# Nanobody replacements against an acyl carrier protein

A helical glutamine, touched by all three CDR loops of the starting nanobody, marks the site on this target, an acyl carrier protein from Actinomycetes. Every structure and binding verdict here is a computed prediction, not a measurement.

Target: MSTQLTLDELKEFLARAVGEDESVDLDGDVLDTNLMDLGFDSLAIIDTTSRLERHFKIKIPESAAADIETPRHLLDLVNQQVALAGSTV

Starting nanobody: EVQLLESGGGEVQPGGSLRLSCAASGFTGPFIFMSWYRQAPGKQREWVSTIGSLGLSAYAESVKGRFTISRDNAKNTLYLQMSSLRAEDTAVYYCAATASTEYISGVSDESFYDYWGQGTLVTVKP

This is the structural model for those sequences.
């Protein structure tokens, strides 16, 4: 049985990575919008990725994480790693 | 129609190396997961390794450290670099692929894959 990260759940993780006095617009179709254009800097992306790793009990290699540019990319990366972690010998 | 064609099989001495390829045709987007399976004579087919479209991979314990899976998304081609080959690696090696984004089962489950090649024989001489 696999658990998948949904876009709505990802938006919640992303929203927690910005400060209380900042707001970002995640309404609508943001899947392919660059995360920095949405207002997320590198630190926010790293923080979000780390919290997702803890939540799903996965490890995302730094080489793969360096290429995260869009919500879709992050969503797919997490979901692919969850599926791969389900593999056993 | 989608077709997977394996190549690169052959005979090799113990400790040798081979590189397998699997060329996909008839599919315009990248497969989400591509896998290698193998079947030795008289045995059940077993999972070897899987790689995702974003480069993440997993390996069966029996091949970790000896085999490296890779893919070229632009060419829709899967590779398996095999090193330190042993007699027990003798098998027909199959390529399998899926474009499914529903990750309901683990990637080592054969039912996850929609497309299969016909296989390429690897023989490691005793």
């Amino acid at each position: 049985m696999s658990t998948q990260l949904t876009l709505d759940e990802l938006k919640e993780f992303l929203a927690r990575a910005v400060g209380e006095d900042e707001s970002v617009d995640l309404d609508g179709d943001v899947l392919d919008t660059n995360l920095m254009d949405l207002g997320f800097d590198s630190l926010a992306i790293i923080d979000t990725t780390s919290r997702l790793e803890r939540h799903f009990k996965i490890k995302i290699p730094e080489s793969a994480a360096a290429d995260i540019e869009t919500p879709r990319h992050l969503l797919d990366l997490v979901n692919q790693q969850v599926a791969l972690a389900g593999s056993t010998v | 129609e989608v077709q997977l064609l394996e190549s690169g099989g052959g005979e090799v001495q113990p400790g040798g190396s081979l590189r397998l390829s699997c060329a996909a045709s008839g599919f315009t987007g990248p497969f989400i997961f591509m896998s290698w399976y193998r079947q030795a004579p008289g045995k059940q087919r077993e999972w070897v390794s899987t790689i995702g479209s974003l480069g993440l991979s997993a390996y069966a314990e029996s091949v970790k450290g000896r085999f490296t899976i890779s893919r070229d998304n632009a060419k829709n081609t899967l590779y398996l670099q095999m090193s330190s080959l042993r007699a027990e690696d003798t098998a027909v090696y199959y390529c399998a692929a899926t474009a499914s984004t529903e990750y309901i089962s683990g990637v080592s489950d054969e039912s996850f894959y929609d497309y299969w090649g016909q296989g390429t024989l690897v023989t490691v001489k005793p």

Numbering runs sequentially along each chain, without an antibody scheme. That glutamine is target Gln80, and nearby target Leu84 meets binder Phe33, Thr50, Ala58 and Val107. Each candidate places replacements in the template, the best nanobody so far.

## F33L, T101Y, Y103H, S105V

Versus the template, this candidate is predicted to bind far worse. Binder Phe33 in CDR1 and Tyr103 in CDR3 originally rest against target Gln80 and Ala83. Shrinking both may remove support, but no reliable complex emerges to show which replacement matters.

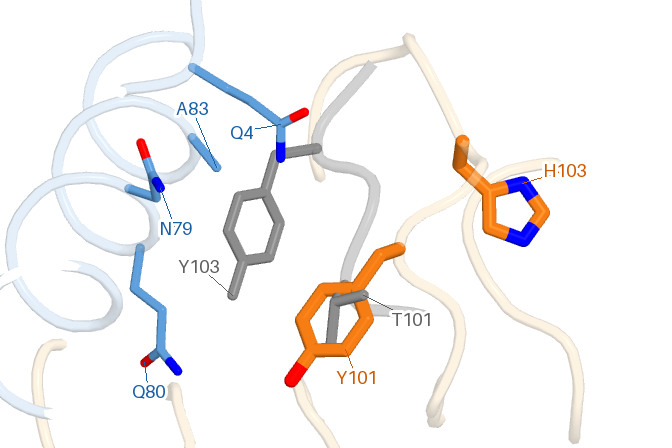
Y103H and T101Y overlaid on the template's pose near target Gln4, Asn79, Gln80 and Ala83, with old side chains gray, new ones orange and target residues blue. Each close-up shows one of several predicted models, with close polar atoms joined by dashes; the description keeps to bonds found in a majority of the models.

## T101I, S105Q, G106S, V107Y

Assuming the binder acquires these CDR3 replacements, the complex is expected to be far less stable. Binder Val107 sits against target Ala83 and Leu84, where tyrosine may be too bulky. The candidate's placement is uncertain, so this remains a guess.

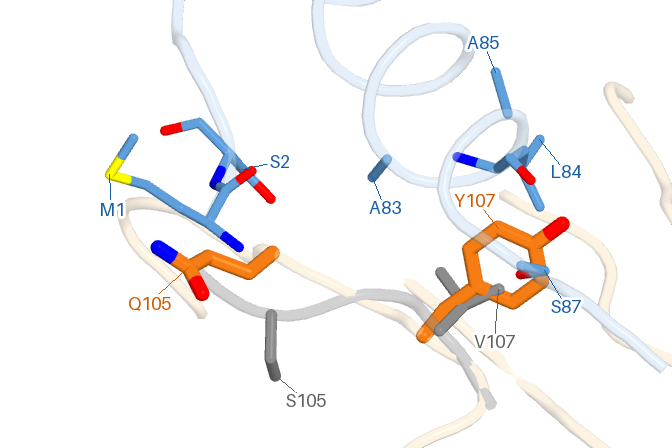
V107Y and S105Q on the template's pose, near target Ser2, Ala83, Leu84 and Ser87.

## F33Y, L56D, S57G, I104V

Grafting this set onto the template greatly loosens its predicted grip, leaving no dependable pose. Leu56 in CDR2 normally covers target Pro61, Leu77 and Gln81. Burying a charged aspartate there is plausibly costly, though the other replacements may contribute.

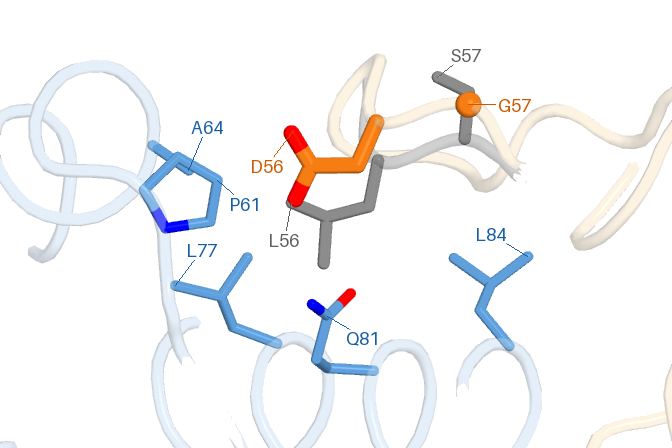
L56D and S57G on the template's pose, near target Pro61, Leu77, Gln81 and Leu84.

## E102H

When it comes to E102H, predicted binding stays about where it was. Glutamate and histidine alike only graze target Gln4 from CDR3. Framework Trp47 gains contact with target Val89 to no clear benefit, and the template keeps Glu102.

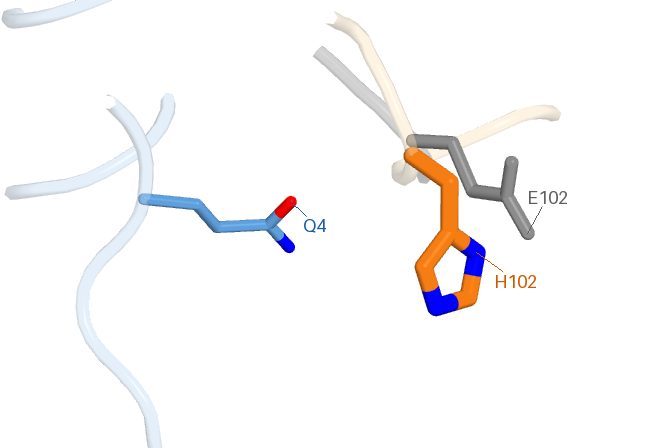
E102H beside target Gln4.

## G52I, S53P, A58P, Y103D

Against the template, this candidate is predicted to bind far worse. Proline cannot reproduce the side-chain hydrogen bond from binder Ser53 to target Gln80, and aspartate lacks the broad ring of binder Tyr103. Either loss could matter, but there is no trustworthy structure to check.

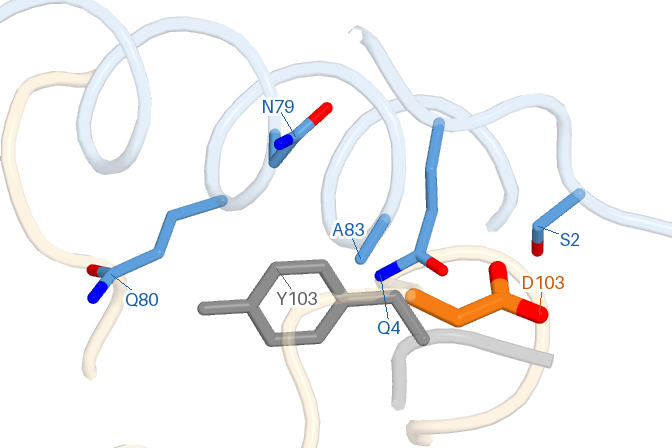
Y103D on the template's pose, near target Gln4, Asn79, Gln80 and Ala83.

## L56Q

If the binder acquires L56Q, the modelled complex becomes less stable. The glutamine hydrogen-bonds to target Gln81 and touches Leu84, but gives up leucine's packing against Pro61 and Leu77. New CDR3 backbone bonds to target Ser87 do not compensate, suggesting that this patch needs nonpolar cover.

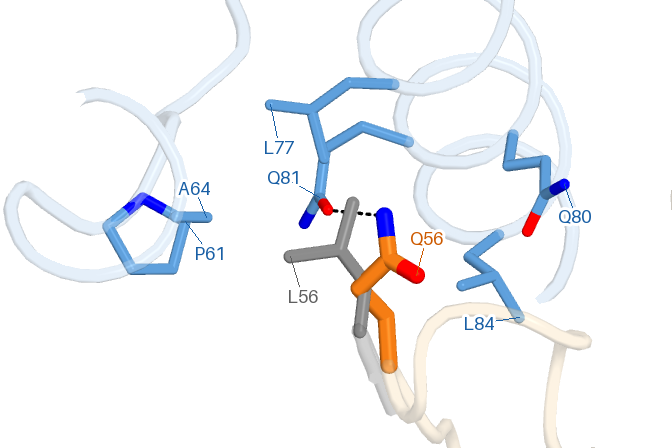
L56Q among target Pro61, Leu77, Gln81 and Leu84.

## T101R

Grafting T101R onto the template leaves its predicted grip essentially unchanged. This CDR3 position keeps its backbone hydrogen bond to target Gln4 and adds a salt bridge to Asp76. The cost of stripping water from the charges may offset their attraction. The template retains Thr101.

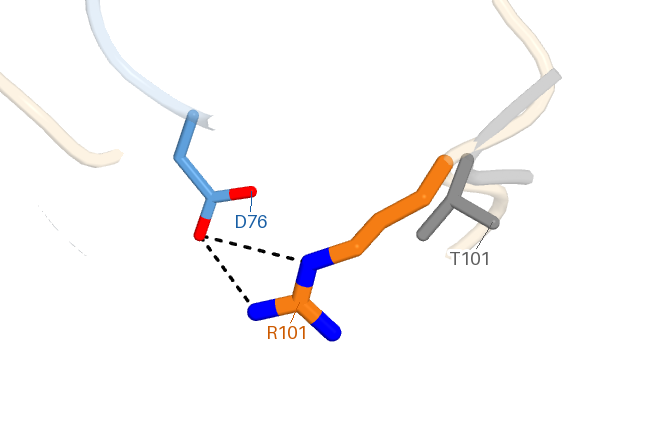
T101R beside target Asp76.

## S53L

With S53L, predicted binding gets much worse. Ser53 in CDR2 hydrogen-bonds to target Gln80 through both backbone and side chain, whereas the leucine candidate cannot be placed reliably. A larger side chain with no polar group probably suits the glutamine's amide poorly.

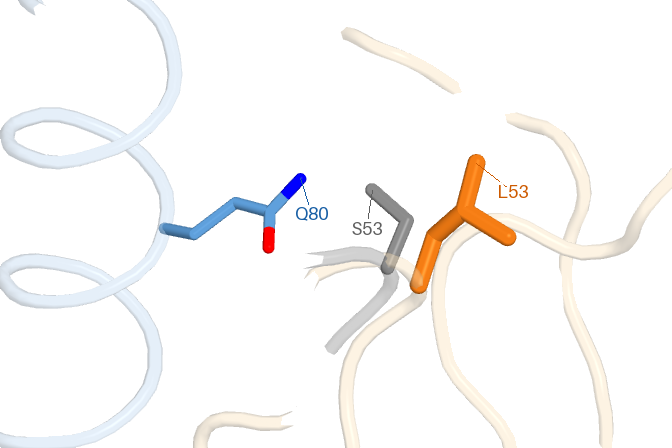
S53L beside target Gln80.

## L56I, S57P, A58I, Y103Q

Versus the template, this combination is predicted to bind far worse, with no convincing pose. Branched residues and a proline may distort the CDR2 stretch lying over target Leu77 and Leu84. Binder Tyr103 also loses its ring, so the causes cannot be separated.

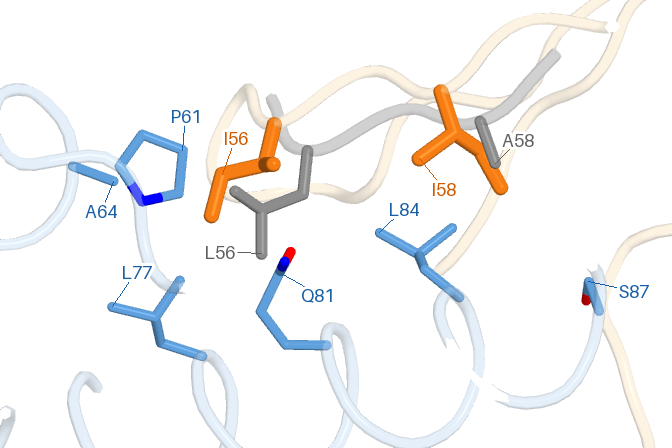
L56I and A58I near target Pro61, Leu77, Gln81 and Leu84.

## S53T

Assuming the binder acquires S53T, the complex is expected to be about as stable as before. Threonine's hydroxyl preserves a hydrogen bond to target Gln80, which may explain the tolerance. The backbone bond there disappears, while CDR3 gains backbone bonds to target Ser87. The template is unchanged.

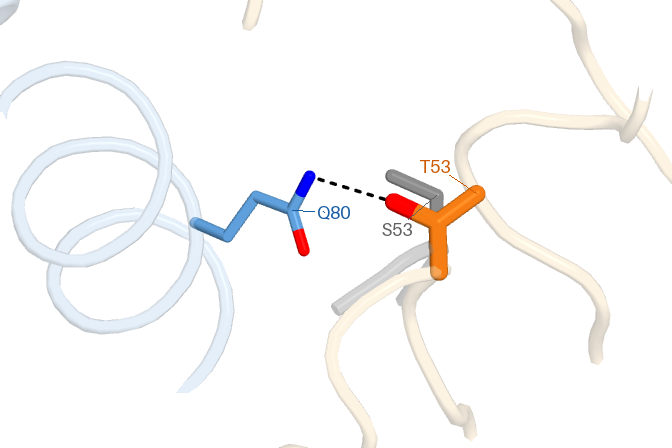
S53T beside target Gln80.

## S53N, T101R, I104T, V107P

Grafting these replacements onto the template improves its predicted grip. Binder Asn53 still hydrogen-bonds to target Gln80, and binder Arg101 forms a salt bridge with target Asp76, despite the like charge of target Arg72 nearby. Binder Thr104 loses the backbone bonds to target Ser2.

Binder Pro107 keeps valine's contacts with target Ala83 and Leu84 and may stiffen the loop. No single replacement can take the credit, and T101R alone makes little difference. This candidate becomes the template.

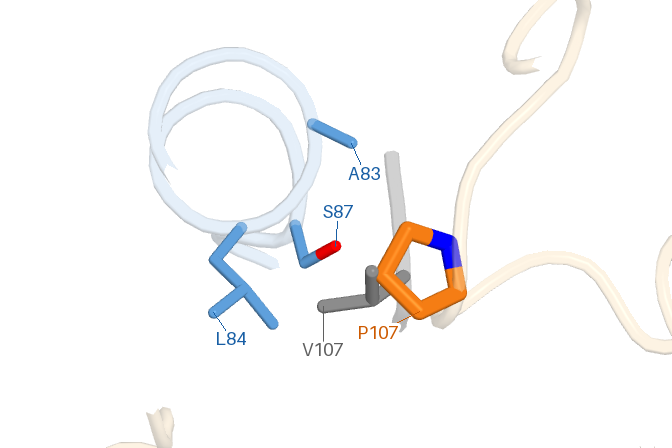
V107P near target Ala83, Leu84 and Ser87.

## G106L

Now, when it comes to G106L, predicted binding gets better. Glycine at this CDR3 position only brushes target Ser87, while leucine lies against target Gly86. It probably covers helix surface left open by that residue's lack of a side chain. Although binder Phe33 loses contact with target Ala83, G106L is carried forward.

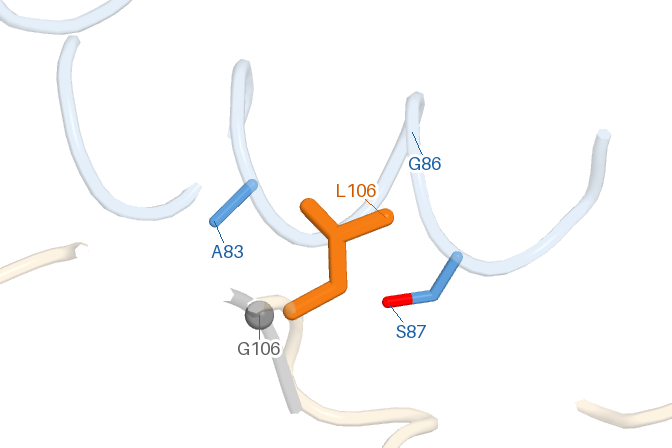
G106L near target Ala83, Gly86 and Ser87.

## L54I, S57M, R101G, P107G

Compared with the template, this candidate is predicted to bind far worse. Binder Ile54 still meets target Asp76 and Leu77, and binder Met57 stays peripheral. The glycines, however, forfeit the salt bridge to target Asp76 and packing against Ala83 and Leu84. Those losses and a floppier CDR3 may outweigh the new backbone bonds from binder Gly107.

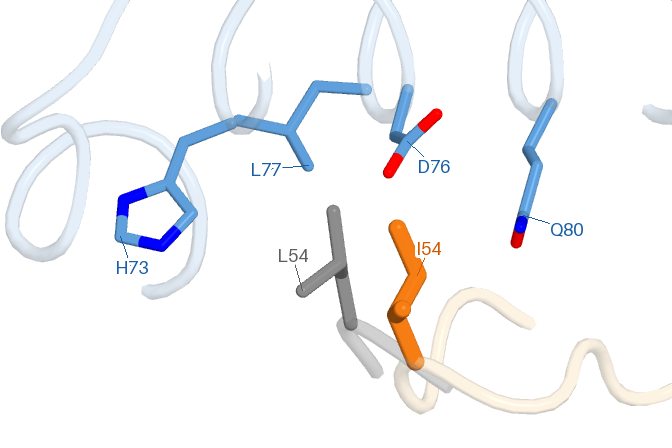
L54I among target His73, Asp76, Leu77 and Gln80.

## E102N, S105I, S111G, F112L

Should the binder acquire these CDR3 replacements, the complex is expected to be more stable. Their own contacts do not explain it: binder Asn102 merely skims target Gln4, and the others make no lasting contact. The effect may come through loop shape, since binder Tyr103 now hydrogen-bonds to target Asp76 and Gln80 while leaving Ala83. All four enter the template.

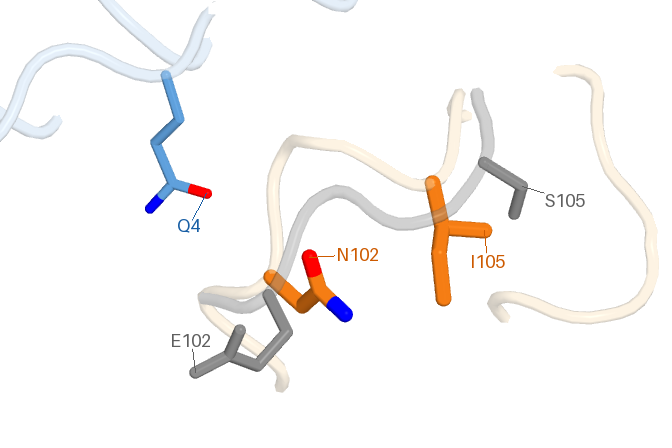
E102N and S105I with target Gln4.

## I32G, L54F, R101T, L106G

Grafting this group onto the template sharply loosens its modelled grip. Binder Phe54 adds contacts with target Asp67 and Gln80, and binder position 32 remains marginal. The two CDR3 reversions surrender the salt bridge to target Asp76 and leucine's cover of Ala83 and Gly86. Undoing G106L likely contributes, given its effect alone.

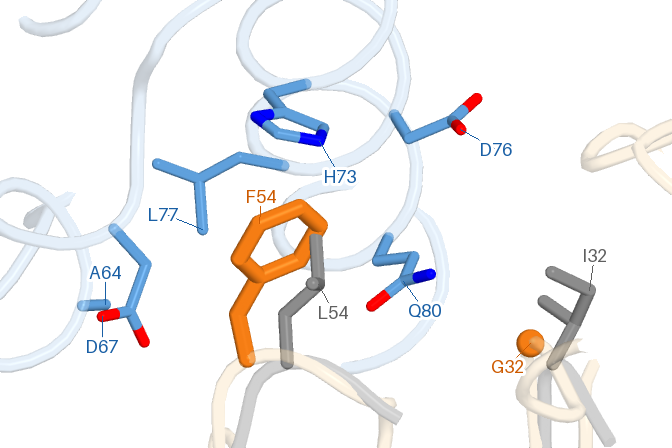
L54F and I32G near target Asp67, His73, Asp76, Leu77 and Gln80.

## F33H, G52Y, Y103N, P107Y

With these replacements, predicted binding gets much worse, and no credible pose remains. Binder Phe33 and Tyr103, both changed here, flank target Gln80 in the template. Tyrosines replacing the binder's compact Gly52 and Pro107 may also crowd the helix.

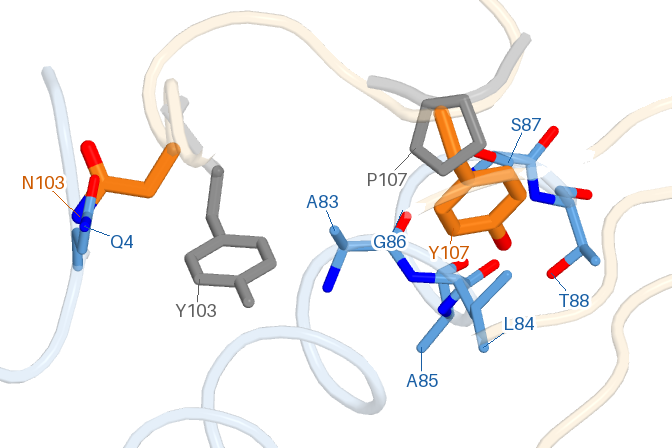
Y103N and P107Y on the template's pose, near target Gln4, Ala83, Leu84 and Ser87.

## F33V, G52P, R101E, Y103I

Versus the template, this candidate is predicted to bind far worse. Its placement is unresolved, but glutamate at binder position 101 could repel target Asp76, and both aromatic rings beside target Gln80 are gone.

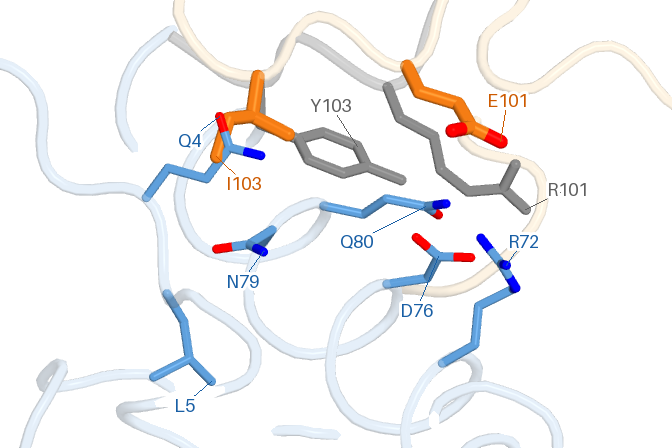
Y103I and R101E on the template's pose, near target Gln4, Arg72, Asp76 and Gln80.

## T50I

Assuming the binder acquires T50I, the complex is expected to be far less stable. Both side chains touch target Leu84 from CDR2, while binder Tyr103 loses packing against target Asp76 and binder Leu106 against target Ala83. The extra bulk may shift the fit, but these modest changes do not fully explain so large a drop.

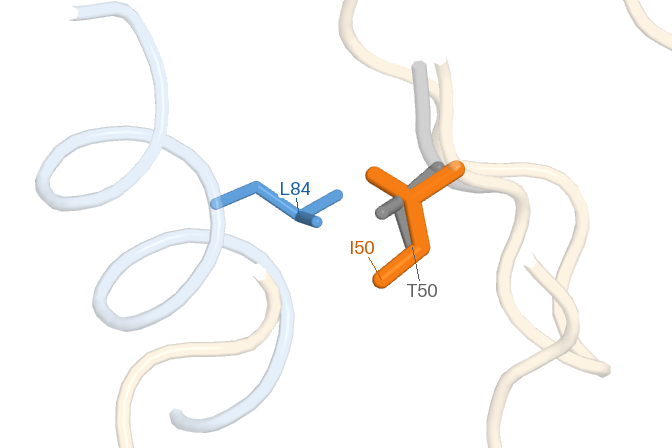
T50I beside target Leu84.

## The replacements carried forward

The best design carries S53N, T101R, E102N, I104T, S105I, G106L, V107P, S111G and F112L, and is predicted to bind far better than the starting nanobody, with a confidently modelled interface.

Final nanobody: EVQLLESGGGEVQPGGSLRLSCAASGFTGPFIFMSWYRQAPGKQREWVSTIGNLGLSAYAESVKGRFTISRDNAKNTLYLQMSSLRAEDTAVYYCAATASRNYTILPSDEGLYDYWGQGTLVTVKP

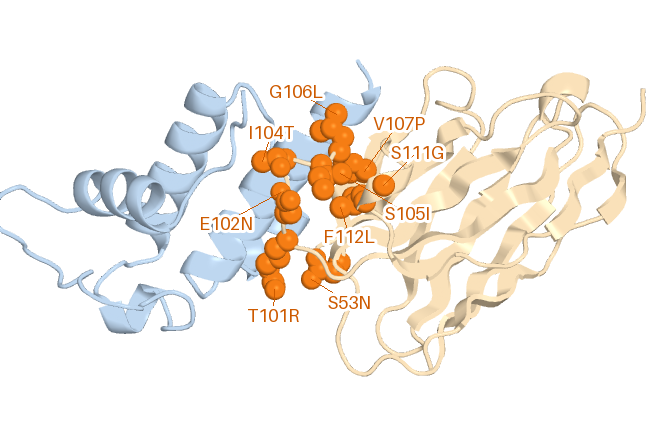
The whole final complex, with the target pale blue, the binder pale orange and side chains that differ from the start as orange spheres.

## What this target wants

The predictions favor hydrogen bonds to target Gln80 surrounded by nonpolar packing. Binder position 53 suits a small polar side chain: serine, threonine or, in combination, asparagine. Binder Phe33 and Tyr103 supply aromatic faces beside that glutamine. Every candidate replacing either fares far worse, although neither is changed alone.

Around this center, the models favor binder Leu54 and Leu56 over target Leu77, and compact binder Thr50, Ala58 and Pro107 around target Leu84. Binder Leu106, against target Gly86, is the only replacement that helps when tested alone. Binder Arg101 pairs with target Asp76, though adding that salt bridge alone brings no clear predicted gain. CDR3 residues with little direct contact also appear worth varying.

The clearest things to avoid in the binder are leucine at 53, glutamine at 56 and isoleucine at 50. Combined replacements also argue, less directly, against bulk at 52, tyrosine at 107 and losing the aromatic rings beside target Gln80.